The target was inosine-5'-monophosphate dehydrogenase: MTVNQILSTKGKDVFSILSTNTVFEALTVMSEKNIGAILIIEEGVLKGILSERDYARKIVLKSKSSKKAFVHEIMVTEVFTVSPSDKLEFCMELMSTKRVRHLPVVENDVVVGIISISDVVKAIIEMQKETIAHLNSYITQ

The starting nanobody, numbered sequentially along its chain, was: QLQLVESGGGLVQAGGSMRLSCAASRNIDFIEMGWHRQAPGKQRELVAKIVSDVTSYADSVKGRFTISRDNTKNTVYLQMNSLKVEDTAVYYCAALRQVPLRTYWGQGTQVTVSS

In silico complex, binder last:
Amino acid sequence: MTVNQILSTKGKDVFSILSTNTVFEALTVMSEKNIGAILIIEEGVLKGILSERDYARKIVLKSKSSKKAFVHEIMVTEVFTVSPSDKLEFCMELMSTKRVRHLPVVENDVVVGIISISDVVKAIIEMQKETIAHLNSYITQ
Amino acid sequence: QLQLVESGGGLVQAGGSMRLSCAASRNIDFIEMGWHRQAPGKQRELVAKIVSDVTSYADSVKGRFTISRDNTKNTVYLQMNSLKVEDTAVYYCAALRQVPLRTYWGQGTQVTVSS
């Protein structure tokens, strides 16, 4: 199973914000789109990623205001990415090893999607369901 | 600008081994590094890539090739064992940077496997 197959099921929408937007504005987009992380893209350049986890740790626990803080103050700039042809196992290992929950998908130097650990887990579950159904059909036929 | 210089290519007998090197002009700690190859009349294909310590290989080379990196030398290696005539190609080092989002390529090094 490849990243491209996961995107085909999940969708390829990419939501982004500017580094000079407020954290509150980023959270508003994440809430409206029901996503746990948002990319920072400026003039086609991936600048970073911001998650709800970053907000909790860097703003809420620090008693800061999301309406006054800018995205660039808390965004993660060391971003690991994958390609559409990468296999699920590569994504799992990268997420585990680098302790990241989201991976932007890059093709031809352009962000074409994003996958989350939730997307990976769903893909594994569907693969296991298909395997069980196949084995059950074989055994009962 | 990131510059990549490949070395280590040449002529080798089938069944032999060869190691390619790719020296980067800048730090590669967070950069996806990879080896691609292009055989005559064919499209360039990914052979192996490494992100941090996580590796991925094309099916055609799995078990025979090993990608590795030495961050203190800003260098990526491709150890090629059990070489076959079909491994004959120009091998290119590639680096994917996120800021700016861009792939950088080396000039390539020729690998020729004789029967």

All structures, and every judgment that an edit strengthened, weakened or maintained binding, were computed rather than measured.

The first design made the edit F30N in the binder's CDR1. F30 had no assignable contacts, since the starting nanobody could not be placed reliably on the target. Our calculations indicated that F30N favored complex formation, and it became the running best. N30 hydrogen-bonded to target E78 and K98 and lay against E78 and F80. A compact polar group probably suited these charged neighbors better than a phenyl ring.

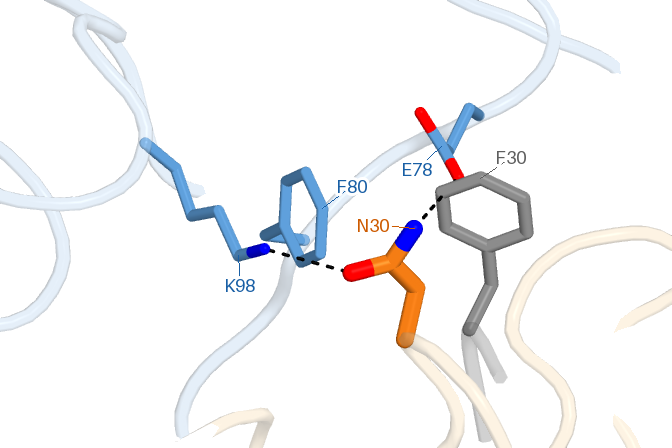
F30N beside target E78, F80 and K98, with the old side chain gray, the new one orange and target residues blue. Only one of the repeated predictions is pictured each time, with dashes for its possible hydrogen bonds; the text goes by what most predictions agree on, which may be fewer bonds.

S52R and S56T were paired in CDR2, where S52 hydrogen-bonded to target K98 and S56 rested on target F90. Versus the running best, the pair was predicted to bind far worse. No dependable binding geometry emerged. Arginine may have been repelled by K98, though its effect could not be separated from that of threonine.

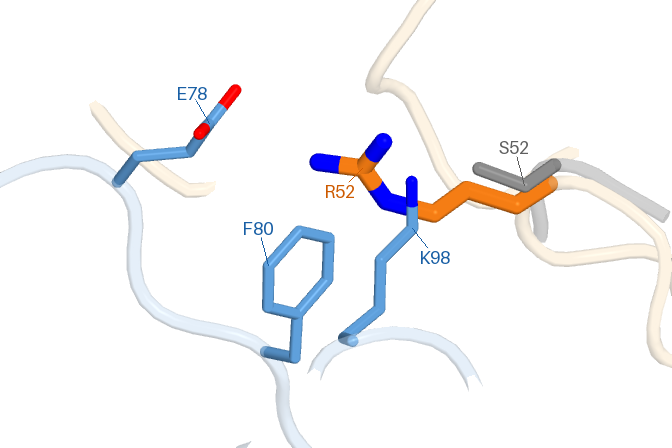
S52R, laid onto the earlier design's pose, near target E78, F80 and K98.

In CDR3, L96D replaced a leucine that grazed target T81 and D109, while Q98L replaced a glutamine lying against target V79 and T81. If the binder took on both, its engagement was expected to be severely impaired. The modelled complex became uncertain. A carboxylate near D109 might have been unwelcome, or the leucine itself might have been needed.

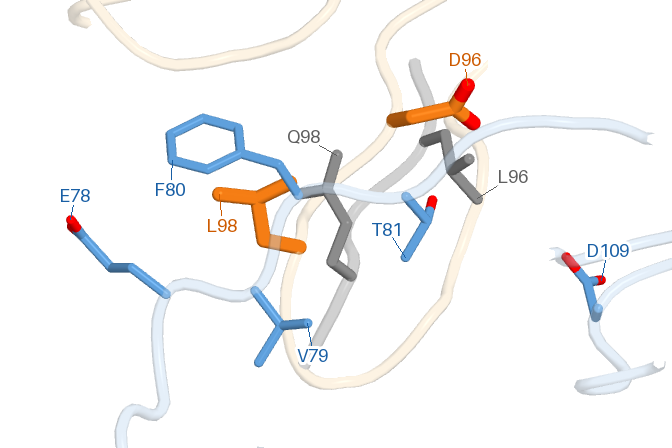
L96D and Q98L with target V79, T81 and D109.

V54Y altered a CDR2 valine nestled among the target's helical residues F90, E93, L94 and T97. For this edit, the computed verdict was strongly unfavorable. The binder no longer had a well-defined position, suggesting that a site fitted to valine could not accommodate a large ring.

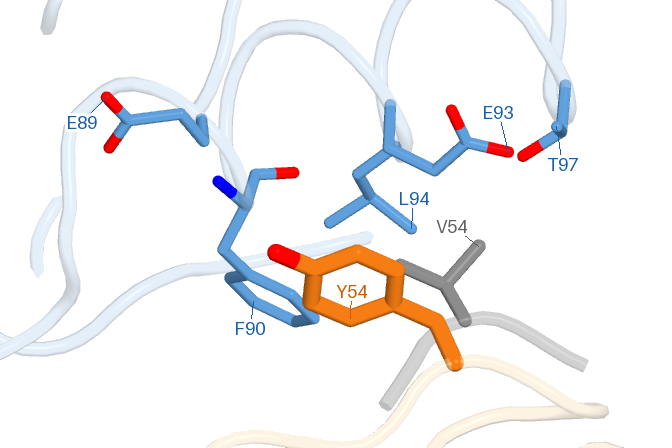
V54Y with target F90, E93, L94 and T97.

Another design combined V54W, at the same helical site, with K49Y, which replaced a CDR2 lysine that formed a salt bridge with target D86 and touched F90. In the calculations, these edits seemed to hurt binding greatly. New contacts could not be assigned. Crowding at position 54 was again plausible, perhaps compounded by removal of the salt bridge.

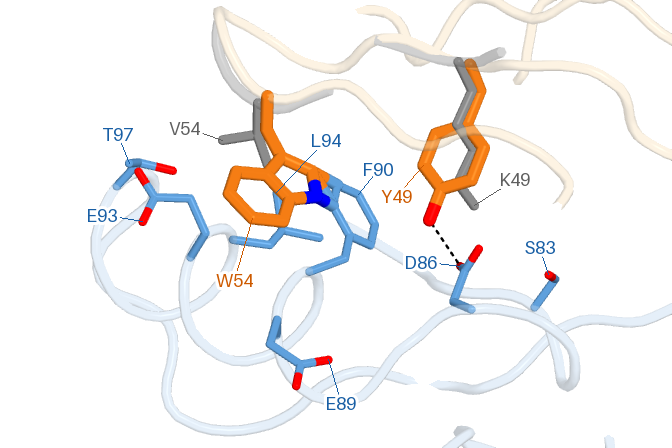
K49Y and V54W with target D86, F90, E93 and L94.

L96G, made alone, removed the side chain that brushed target T81 and D109. Our calculations indicated that it strongly disfavored complex formation. No reliable arrangement remained, a result that such faint contacts did not explain. Leucine may instead have supported the shape of CDR3, which flexible glycine would do poorly.

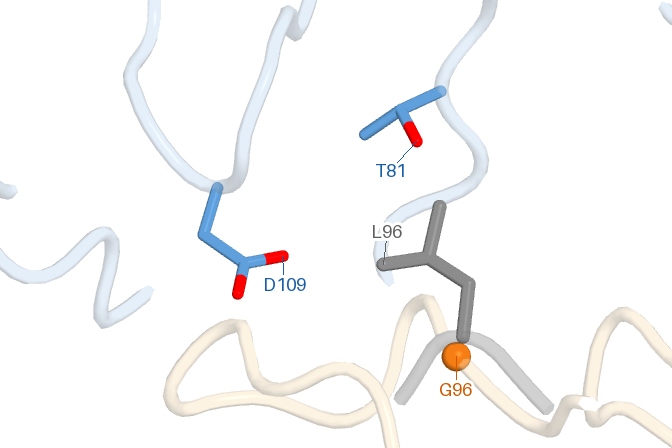
L96G with target T81 and D109.

N30R changed the asparagine that met target E78, F80 and K98, and P100W changed a CDR3 proline that skimmed target V45 and L46. Against the running best, this design was predicted to bind much more weakly. Its placement was unresolved. Either enlarged side chain could have been too bulky for its surroundings.

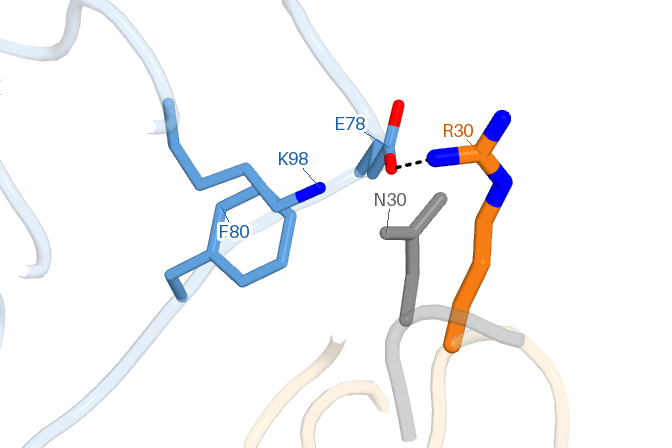
N30R with target E78, F80 and K98.

S56M lengthened the CDR2 residue that rested on target F90. With this edit, the binder's engagement was expected to be enhanced, and S56M joined F30N in the running best. M56 contacted target D86 and K87 as well as F90, and binder Y57 gained a backbone hydrogen bond to K87. The flexible, uncharged methionine probably covered surface beyond the reach of serine.

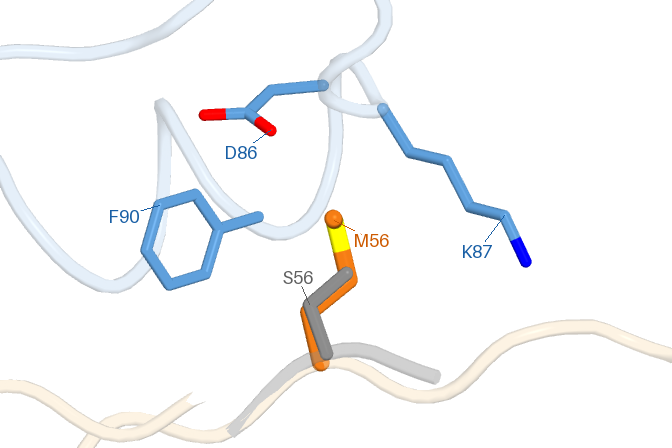
S56M with target D86, K87 and F90.

M56R exchanged that methionine, with its contacts to target D86, K87 and F90, while Q98W exchanged the glutamine beside target V79 and T81. The predicted effect on binding was highly unfavorable. The complex could not be modelled with confidence. Positive charge near K87 or the bulk of tryptophan could have been responsible.

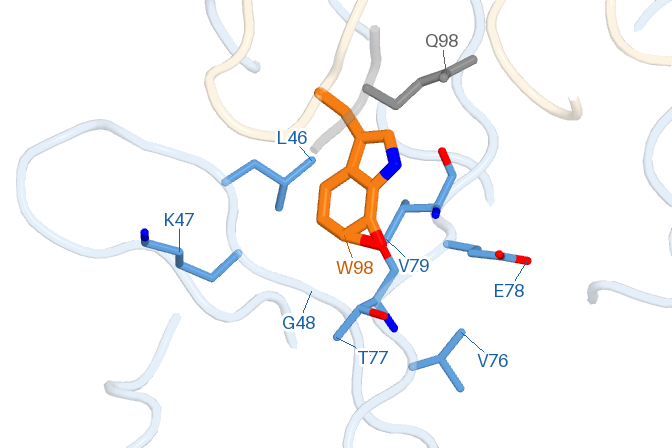
Q98W with target L46, K47, E78 and V79.

V99P replaced a CDR3 valine that leaned on target K47 and V79. This edit seemed not to matter for computed binding, and it was not carried forward. P99 made only glancing contact with target T77, while binder Q98 lost target T81 and binder L101 lost target V110. Those contacts may have been dispensable, or proline's rigidity may have offset their loss.

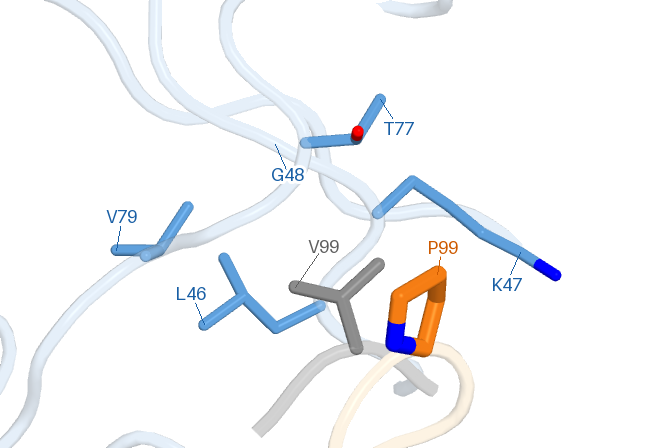
V99P with target K47, T77 and V79.

M56K revisited the methionine lying across target D86, K87 and F90, together with R102K in CDR3, where arginine lightly touched target D109. Our calculations indicated that the pair markedly disfavored association. K56 formed a salt bridge with target D86, hydrogen-bonded to S85 and still met F90, while K102 remained peripheral. However, target K87 lost both its backbone hydrogen bond with binder Y57 and its salt bridge with binder D59. These losses plausibly outweighed the new bonds.

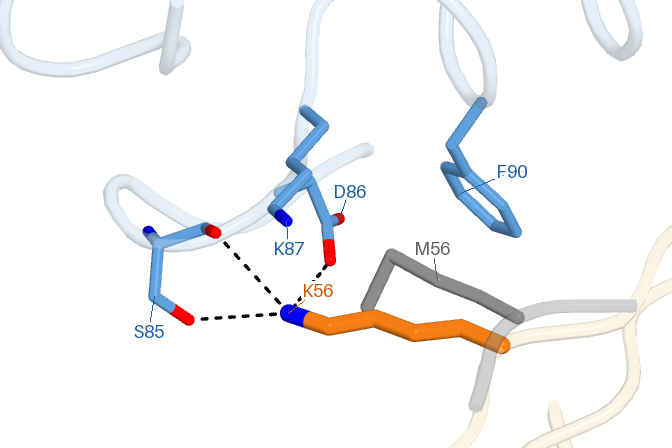
M56K with target S85, D86, K87 and F90.

N30Y and L96H introduced rings where asparagine met target E78 and F80 and where leucine grazed target T81 and D109. Relative to the running best, modelled binding was far worse. No trustworthy orientation was found, consistent with the earlier designs that had a large residue at binder position 30 or lacked L96.

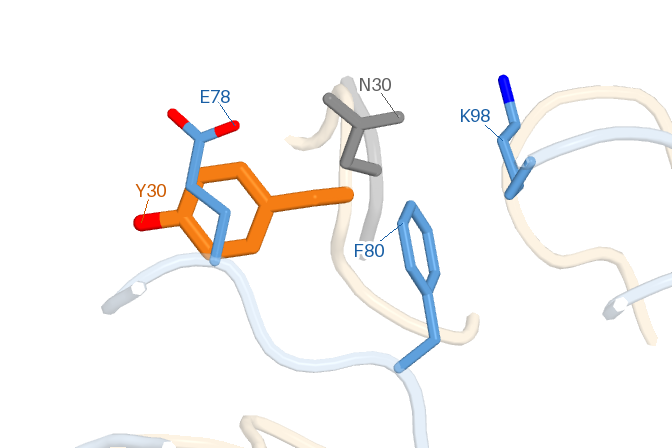
N30Y with target E78, F80 and K98.

S52Y replaced the serine hydrogen-bonded to target K98, and V99D replaced the valine against target K47 and V79. If the binder adopted both, its engagement was predicted to suffer greatly. Y52 hydrogen-bonded to target E78 and lay against F80 and K98, and D99 formed a salt bridge with target K47. Yet binder N30 lost target F80, and binder Q98 lost target T81. The new interactions may have come at the cost of displacing their neighbors.

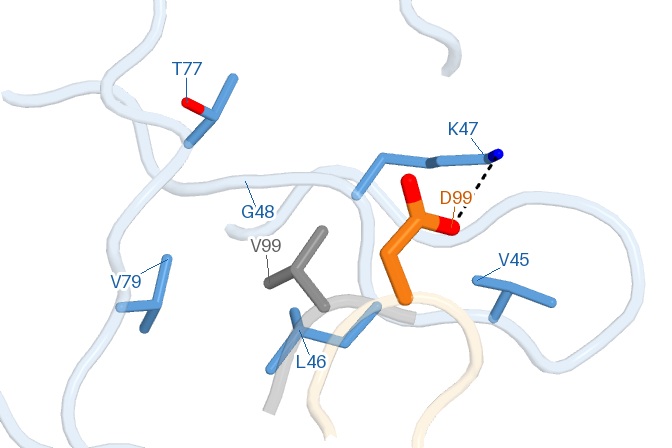
V99D with target K47, T77 and V79.

S52D put a carboxylate on the residue bonded to target K98, and Q98A shortened the glutamine against target V79 and T81. The computed verdict was favorable, and both edits entered the running best. D52 formed a salt bridge with K98, while A98 retained V79. Binder V99 gained target T77, although binder V54 lost target L94. Charge pairing and a closer CDR3 fit were both plausible causes, but neither edit was tested alone.

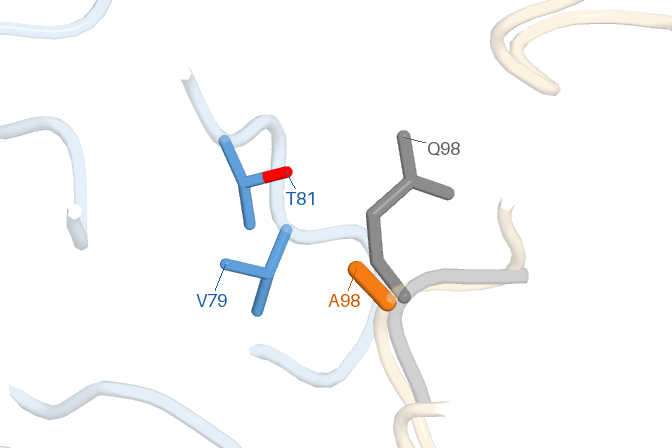
Q98A with target V79 and T81.

N30S trimmed the asparagine that hydrogen-bonded to target E78 and K98 and touched F80. It seemed to make little difference to predicted binding, so N30 stayed. S30 kept the bond to E78 and the contact with F80, suggesting that a small polar residue sufficed without reaching K98.

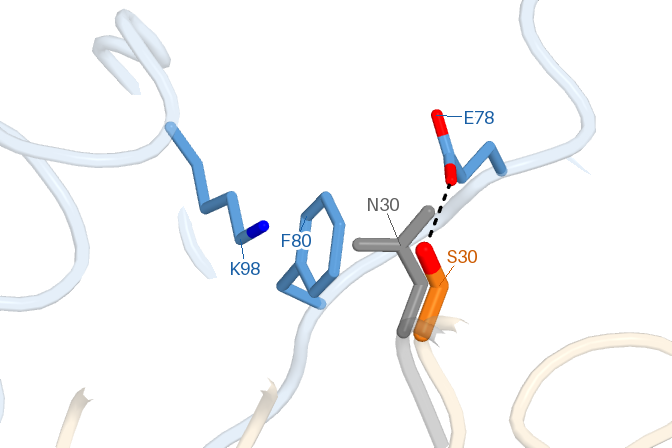
N30S with target E78, F80 and K98.

A98G removed the methyl group resting on target V79. Our calculations indicated that it disfavored complex formation, and alanine was retained. G98 only skirted target L46, V79 and T81, although binder V99 gained contact with L46. Glycine probably gave up useful packing and loosened the loop.

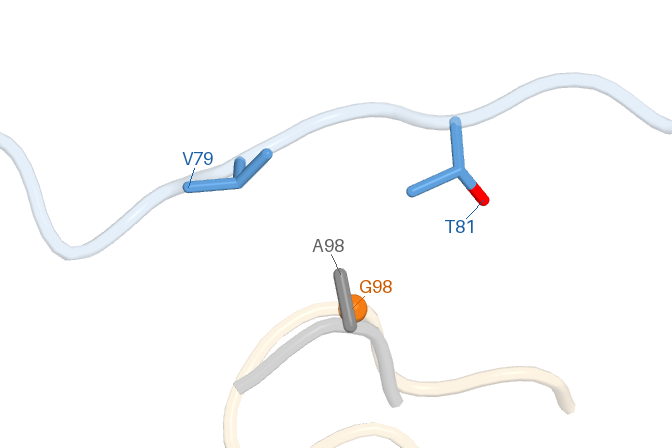
A98G with target V79 and T81.

The best design overall, predicted to bind far better than the start, carried F30N, S52D, S56M and Q98A: QLQLVESGGGLVQAGGSMRLSCAASRNIDNIEMGWHRQAPGKQRELVAKIVDDVTMYADSVKGRFTISRDNTKNTVYLQMNSLKVEDTAVYYCAALRAVPLRTYWGQGTQVTVSS

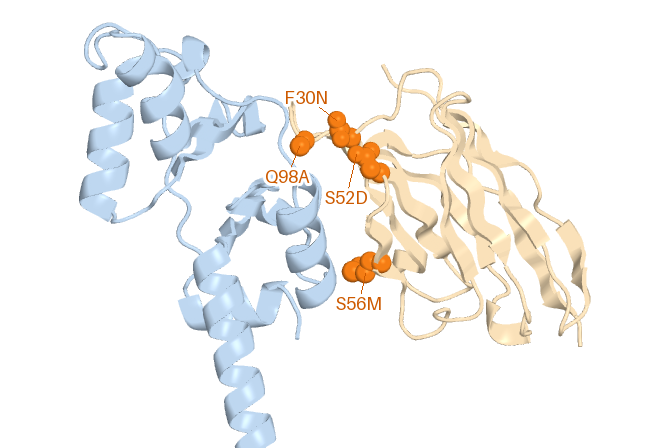
The whole complex, with the target pale blue, the binder pale orange and the side chains from F30N, S52D, S56M and Q98A as orange spheres.

Around target E78, F80 and K98, the predictions favored a small hydrogen-bonding residue, asparagine or serine, at binder position 30, and a short partner for K98 at position 52, aspartate in the best design. The target's helical face from F90 to T97 suited the binder's compact V54. Target D86 and K87 were best met by uncharged M56, flanked by salt bridges from binder K49 and D59 and a backbone hydrogen bond from Y57.

In CDR3, the predictions favored keeping L96, with alanine at position 98 against target V79 and either valine or proline at 99. Binder L101 and T103 completed the interface around target D109. Designs fared worse with bulky residues at binder positions 30, 52, 54 or 98, positive charge at 56, or glycine at 96 or 98, although only V54Y and the glycine edits were tested in isolation.